# Fitting a nanobody to an EVE domain

A histidine stands on a strand at the binding site, a polar ring in the company of leucine, valine and phenylalanine. It belongs to our target, an EVE domain protein from Marine Group I.

Here is the target: MAAKTKNHYILVGDRKTWNISLREHVWGFSEKTKGFWTNCQIGDLVAFYVTSPMKKIIGFGIIDQKFENDDLLWTDEKLQKSAIWKYRINLKILHVQNNWRKGISPPKEIILNQGRKKFLLLCFIL

And here is our starting binder, a nanobody: EVQLVESGGGLVQAGGSLRLFCAASGFTVSSYPMAWLRQAPGKRREWVALIFPLGIAFYADSVKDRFTISRDNAKNTVSLQMNSLKPEDTAIYFCARFSGGEFDLWGQGTQVTVSS

Every structure and binding effect here is computed, not measured, and may be mistaken. Numbering runs sequentially along each chain, with no antibody scheme.

At the start, the binder's CDR1 loop meets that histidine, target His8. CDR2 stretches from His8 across target Phe60, Ile57 and Ile104, while CDR3 rests on target Leu45 and Ile62. Each mutant makes its replacements in the running best binder and is judged against it.

## 1. Gly55 to Asn, Ile56 to Leu

The predicted effect on affinity of Gly55 to Asn with Ile56 to Leu is beneficial. Where glycine has no lasting partner, Asn55 hydrogen-bonds to target Glu109. Leu56 keeps target Ile57 and Pro107 and adds Ile104 and Ile110. Binder Phe52 and Leu54 also gain contacts, though binder Asp61 loses its hydrogen bond to target Asn98. Either replacement could be responsible, and we carry both forward.

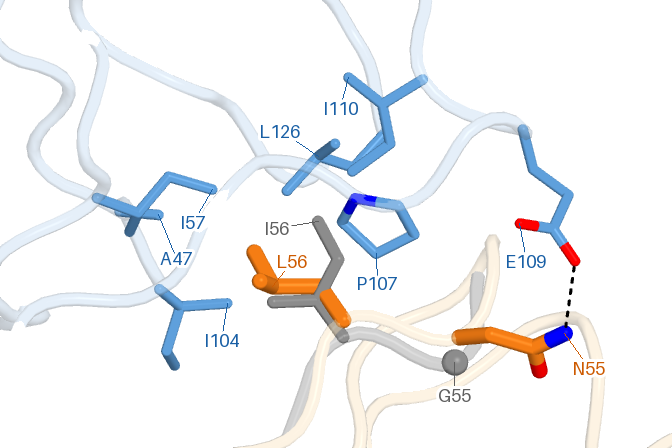
Gly55 to Asn and Ile56 to Leu, old side chains gray and new ones orange, with target Ile57, Ile104, Pro107, Glu109 and Ile110 in blue. Only one of the repeated predictions is pictured each time, with dashes for its possible hydrogen bonds; the text goes by what most predictions agree on, which may be fewer bonds.

## 2. Phe58 to Tyr

Applied to the running best, Phe58 to Tyr is expected to disfavor binding. Phenylalanine lies against target Ile57, Gly59, Phe60 and Ile104. Tyrosine keeps these, reaches target His95 and hydrogen-bonds to the backbone of target Ile58. But binder Phe52 and Leu54 lose contacts, so perhaps accommodating the hydroxyl shifts the loop. We keep phenylalanine.

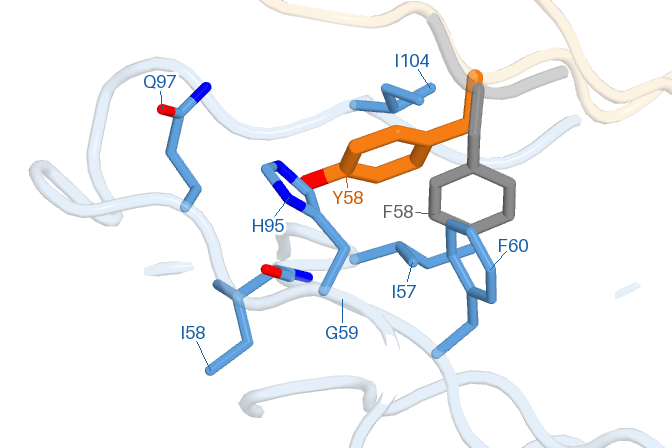
Phe58 to Tyr beside target Ile57, Ile58, Gly59, Phe60 and His95.

## 3. Tyr32 to Phe, Leu54 to Gly

With Tyr32 to Phe and Leu54 to Gly, modelled affinity probably sinks below the running best. Binder position 32 gives up only a faint touch on target His8. Glycine abandons leucine's contacts with target Glu109, Ile110 and Leu126, and binder Asn55 loses its hydrogen bond. The missing leucine seems the likelier cause, and neither replacement stays.

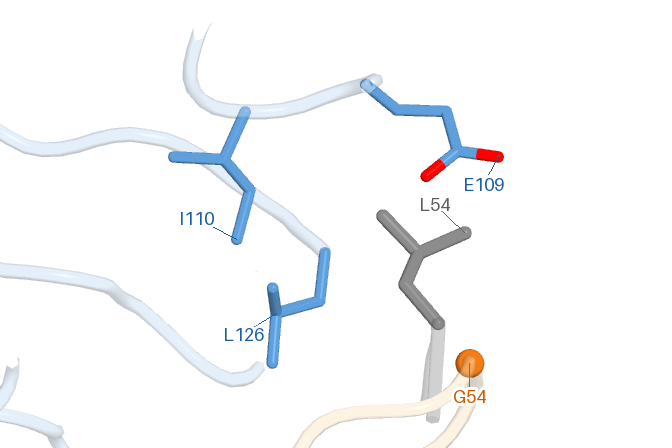
Leu54 to Gly beside target Glu109, Ile110 and Leu126.

## 4. Leu54 to Tyr, Gly100 to Gln

The mutant with Leu54 to Tyr and Gly100 to Gln looks, in prediction, like a worse binder than the running best. Gln100, like glycine, only grazes target Lys6 and Gly43. Tyr54 trades target Leu126 for Phe124, while binder Asn55 loses its bond to target Glu109 and binder Leu56 leaves target Ile110. The larger ring may displace its neighbors. We drop both.

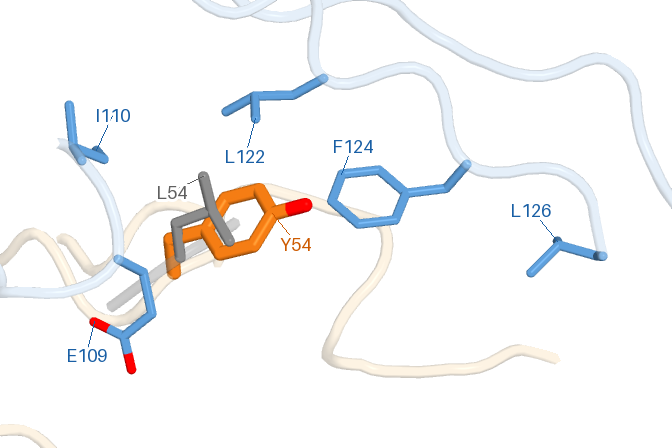
Leu54 to Tyr with target Glu109, Ile110, Phe124 and Leu126.

## 5. Pro33 to Leu, Pro53 to Ser

If we introduce Pro33 to Leu and Pro53 to Ser, binding is predicted to weaken sharply. Binder Pro33 sits against target His8 and Leu45, and binder Pro53 brushes target His8 and Leu126. The mutant cannot be placed reliably on the target, so we have no new contacts to explain the loss. Both prolines stay.

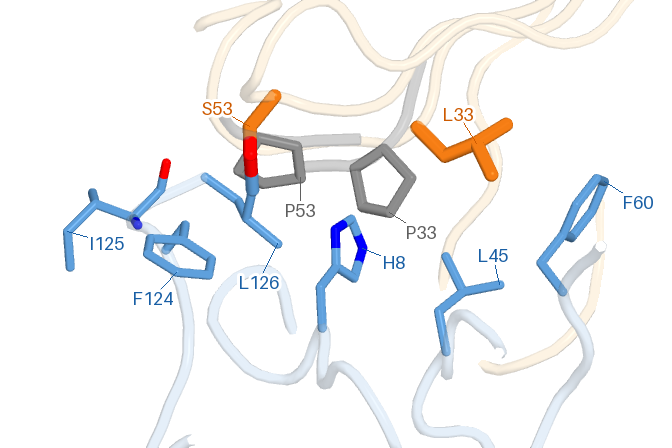
Pro33 to Leu and Pro53 to Ser near target His8, Leu45 and Leu126.

## 6. Phe52 to Ile, Tyr59 to Ser

For Phe52 to Ile with Tyr59 to Ser, the predicted outcome is a loss of affinity. The phenylalanine ring covers target His8, Leu45, Val46, Phe60 and Leu126, whereas isoleucine reaches only Leu45. Binder Leu54 and Asn55 also let go of target Glu109. Ser59 skims target His95 just as tyrosine does, so suspicion falls on position 52. We keep neither.

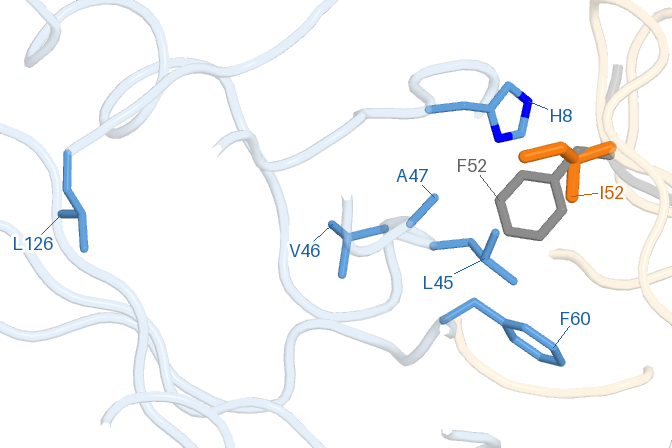
Phe52 to Ile with target His8, Leu45, Val46, Phe60 and Leu126.

## 7. Pro33 to Thr

The computed effect of Pro33 to Thr on affinity is strongly beneficial. Proline simply rests against target His8 and Leu45. Threonine keeps the Leu45 contact and hydrogen-bonds to His8. This replacement comes alone, so it earns the credit. Plausibly its hydroxyl suits the histidine while its methyl suits the leucine. Thr33 joins the running best.

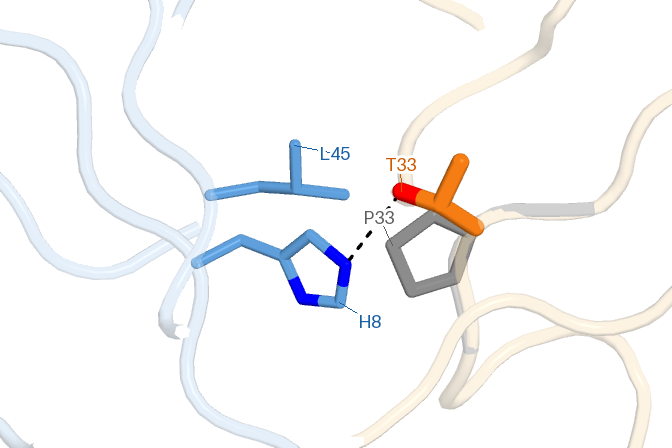
Pro33 to Thr beside target His8 and Leu45.

## 8. Ser31 to Ile, Thr33 to Val

Applied together, Ser31 to Ile and Thr33 to Val are predicted to disfavor binding heavily. Binder position 31 stays at the fringe of target Lys6 and His8. Valine, nearly threonine's shape but without the hydroxyl, touches target His8 and Leu45 and loses the hydrogen bond. That suggests the bond matters, although Ile31 may share the blame. Both are discarded.

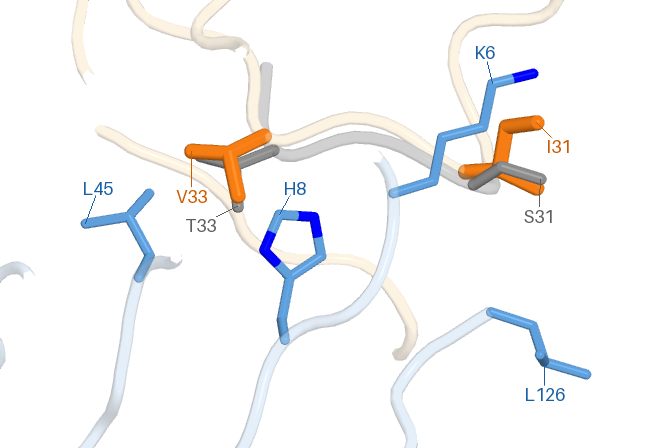
Ser31 to Ile and Thr33 to Val with target Lys6, His8 and Leu45.

## 9. Tyr32 to Glu, Gly101 to Tyr

With Tyr32 to Glu and Gly101 to Tyr, computed affinity probably falls far below the running best. Glu32 turns a packing contact with target Lys6 into a salt bridge. Tyr101 meets target Gly43 and Ile62 and hydrogen-bonds to Asp64 and the Ile63 backbone. However, glycine's backbone bond to target Gly43 disappears, and binder Phe98 leaves target Ile62. The new polar contacts may not repay those losses. Neither replacement stays.

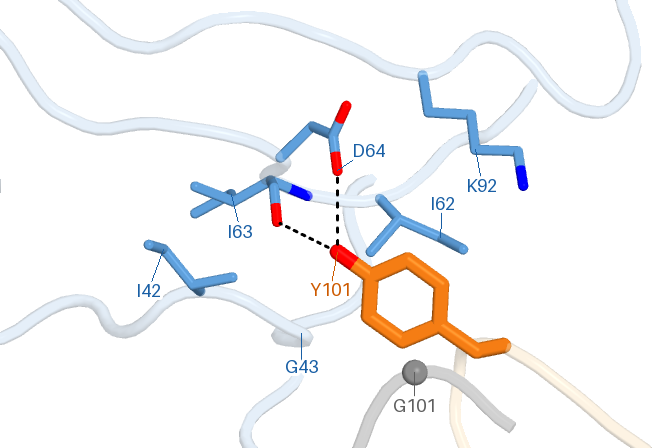
Gly101 to Tyr near target Gly43, Ile62, Ile63 and Asp64.

## 10. Ser31 to Gln, Asp104 to Glu

As modelled, the mutant with Ser31 to Gln and Asp104 to Glu looks like neither a better nor a worse binder. Gln31 grazes target Lys6 and Leu126 instead of Lys6 and His8. Binder Glu104 just reaches target Lys4, where aspartate has no regular partner. Such glancing contacts probably count for little, and the running best stands.

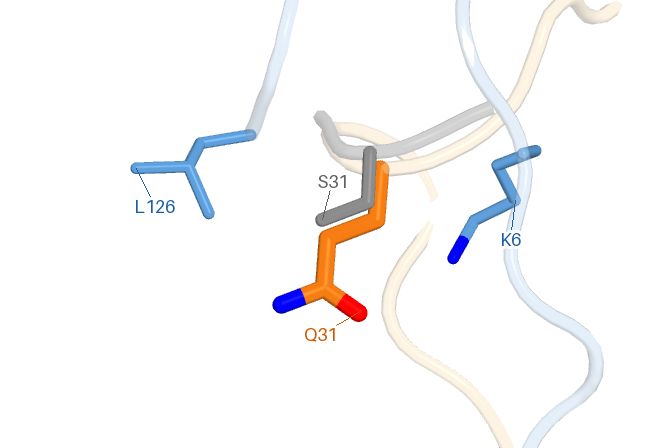
Ser31 to Gln beside target Lys6 and Leu126.

## 11. Ser31 to Thr, Phe52 to Trp

If we introduce Ser31 to Thr and Phe52 to Trp, binding is expected to improve. Thr31 remains as peripheral as serine. Tryptophan keeps phenylalanine's contacts with target His8, Leu45, Val46 and Phe60 and extends to Ala47 and Leu126. The broader ring probably covers this largely hydrophobic patch more fully, though we never see it tested alone. We carry both forward.

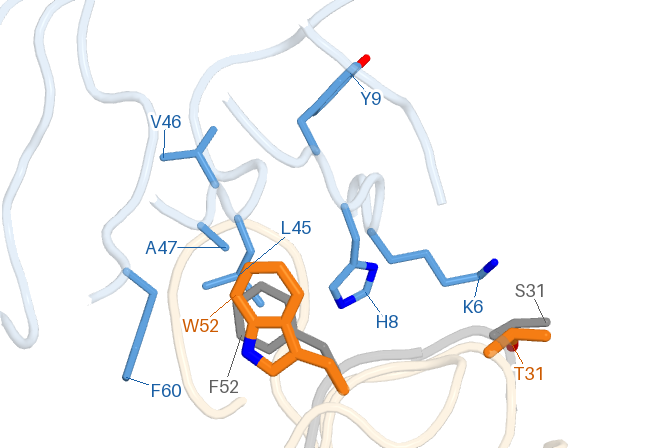
Ser31 to Thr and Phe52 to Trp with target Lys6, His8, Leu45, Val46, Ala47 and Phe60.

## 12. Phe58 to Ser, Ser99 to Pro

For Phe58 to Ser with Ser99 to Pro, the prediction is a large loss of affinity. We remove the ring lying against target Ile57, Gly59, Phe60 and Ile104, along with the serine that hydrogen-bonds to the backbone of target Lys4 and Thr5. No trustworthy arrangement of the complex emerges, and either removal could be responsible. We drop both.

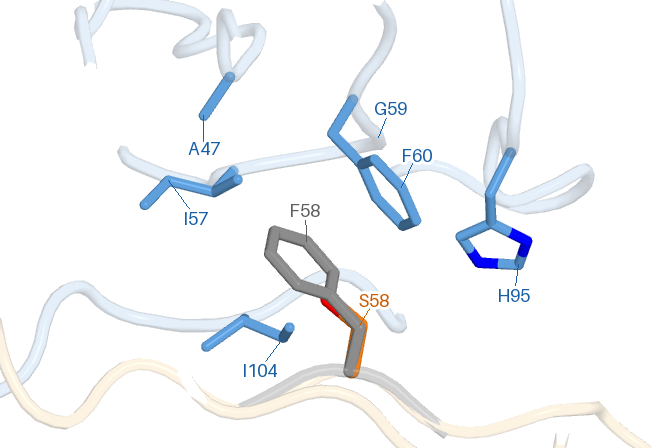
Phe58 to Ser, laid onto the earlier design's pose, with target Ile57, Gly59, Phe60 and Ile104.

## 13. Leu54 to Asn, Leu56 to Thr

The expected effect on affinity of Leu54 to Asn with Leu56 to Thr is severely detrimental. Between them, these leucines cover target Ile57, Ile104, Pro107, Glu109 and Ile110. Polar replacements presumably suit that mostly greasy surface poorly, but the mutant's placement is too uncertain to tell. The leucines stay.

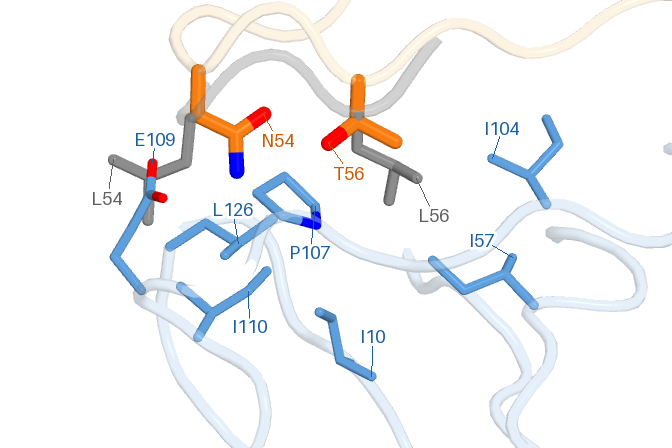
Leu54 to Asn and Leu56 to Thr near target Ile57, Ile104, Pro107, Glu109 and Ile110.

## 14. Trp52 to Tyr, Leu54 to Arg

Applied to the running best, Trp52 to Tyr and Leu54 to Arg strongly disfavor predicted binding. Tryptophan spans the patch around target Leu45, and leucine leans on target Glu109 and Ile110. You might imagine arginine pairing with that glutamate, but we get no dependable structure in which to look. Lost hydrophobic cover is one possible cause. We keep neither.

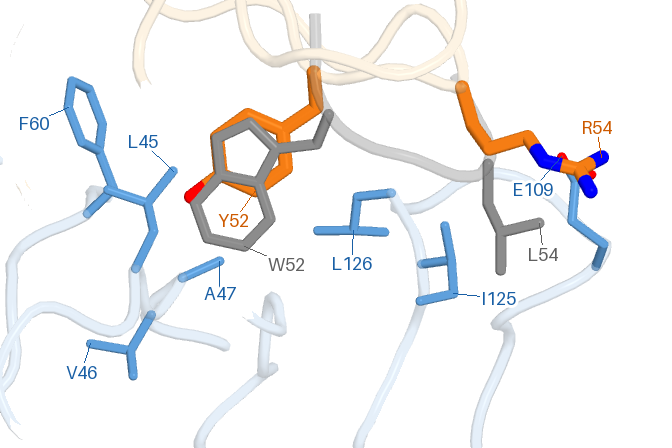
Trp52 to Tyr and Leu54 to Arg with target Leu45, Phe60, Glu109 and Leu126.

## 15. Phe58 to Leu

With Phe58 to Leu alone, modelled affinity probably drops far below the running best. Leucine retains target Phe60 and Ile104 but misses Ile57 and Gly59, and binder Trp52 loses target Phe60 and Leu126. Hydrophobicity alone seems insufficient: a flat ring may lie over the target's glycine as a branched chain cannot. Phenylalanine stays.

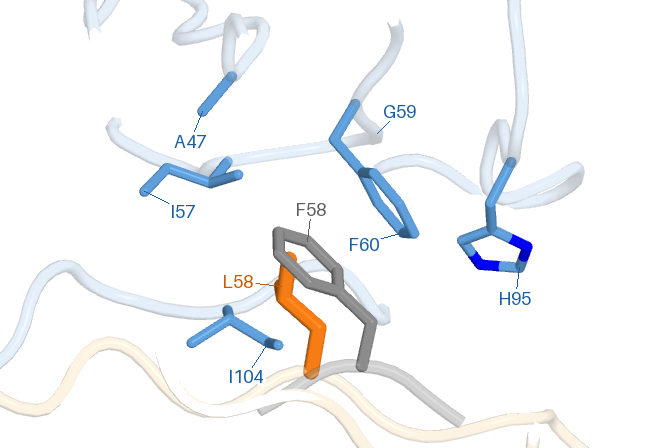
Phe58 to Leu beside target Ile57, Gly59, Phe60 and Ile104.

## 16. Phe58 to Ala, Ser99 to Thr

The mutant with Phe58 to Ala and Ser99 to Thr is predicted to be a much worse binder. Threonine retains a hydroxyl that could, like serine's, bond to the backbone of target Lys4 and Thr5, whereas alanine offers only a methyl where the ring covers target Gly59 and Phe60. That points toward position 58, though there is no reliable complex to check. Both are discarded.

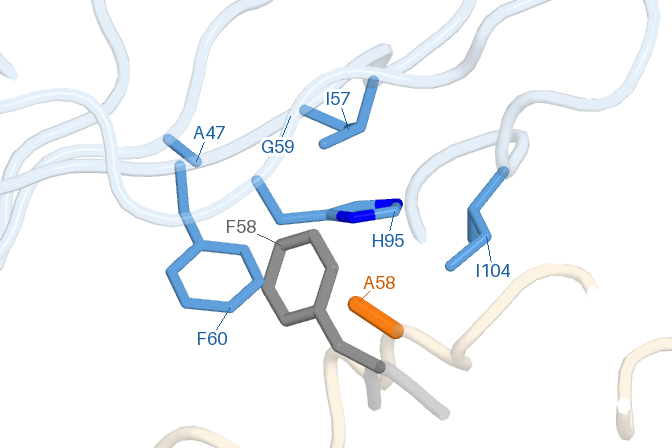
Phe58 to Ala with target Ile57, Gly59, Phe60 and Ile104.

## 17. Phe98 to Leu, Ser99 to Trp

If Phe98 to Leu and Ser99 to Trp enter the binder, binding is expected to weaken. Leu98 keeps target Leu45 but loses Ile62. Trp99 lies along target Lys4, Thr5 and Lys6 without serine's hydrogen bonds to the backbone, and binder Trp52 leaves target Leu126. The added bulk apparently fails to compensate. Neither stays.

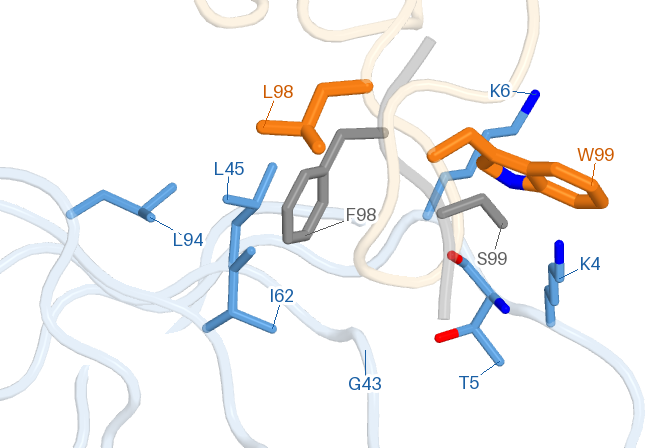
Phe98 to Leu and Ser99 to Trp near target Lys4, Thr5, Lys6, Leu45 and Ile62.

## 18. Thr33 to Pro, Trp52 to Met

For Thr33 to Pro with Trp52 to Met, the computed outcome is a steep loss of affinity. Proline forfeits threonine's side-chain and backbone hydrogen bonds to target His8. Methionine retains only target His8 and Leu45 from tryptophan's broad footprint, and binder Asn55 loses target Glu109. Binder Asp61 regains its bond to target Asn98, evidently too little to compensate. We drop both.

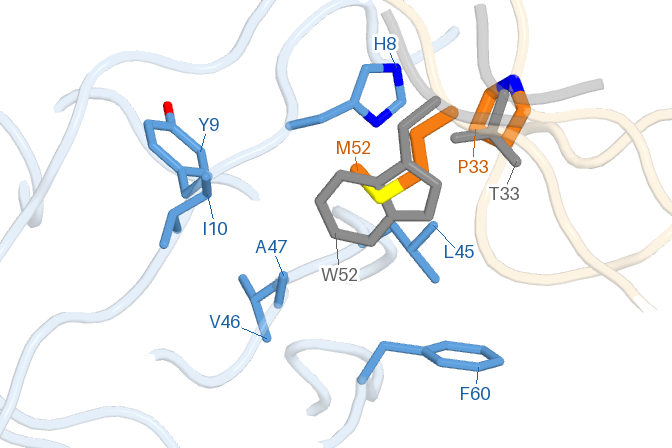
Thr33 to Pro and Trp52 to Met with target His8, Leu45, Val46, Ala47 and Phe60.

## What this target wants

Our overall best is mutant 11, which accumulates Ser31 to Thr, Pro33 to Thr, Phe52 to Trp, Gly55 to Asn and Ile56 to Leu. Its interface is confidently modelled, and it is predicted to bind far better than the start.

Here is its sequence: EVQLVESGGGLVQAGGSLRLFCAASGFTVSTYTMAWLRQAPGKRREWVALIWPLNLAFYADSVKDRFTISRDNAKNTVSLQMNSLKPEDTAIYFCARFSGGEFDLWGQGTQVTVSS

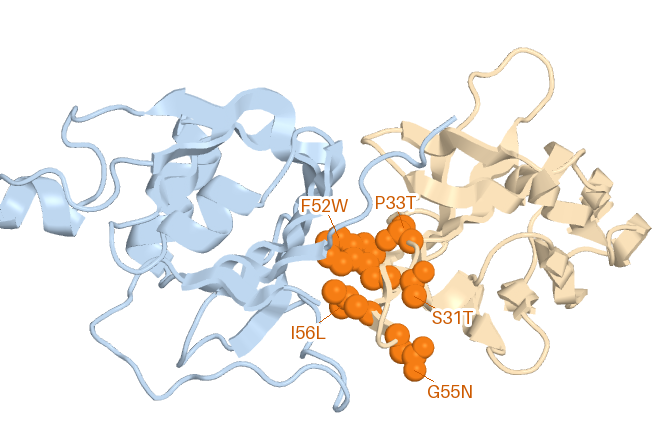
The whole final complex, target pale blue and binder pale orange, with side chains that differ from the start as orange spheres.

The predictions favor a small hydrogen-bonding side chain, threonine, at binder position 33, facing target His8. They also favor a broad aromatic ring at binder position 52 and phenylalanine at 58, over the target's hydrophobic strands. The evidence is cleanest at 33 and 58, where single replacements isolate the effect.

Around that core, on the weaker evidence of paired replacements, they favor leucines at binder positions 54 and 56, with Asn55 between them bonding to target Glu109. In CDR3, they favor keeping Phe98 against target Leu45 and Ile62, and the small Ser99 and Gly101 bonded to the target's backbone. Binder position 31 seems peripheral.

What they advise against is shrinking the aromatic rings, making the leucines polar, or adding bulk where a small residue already makes a hydrogen bond. Even a replacement that gains contacts of its own can lower predicted affinity when its neighbors lose theirs.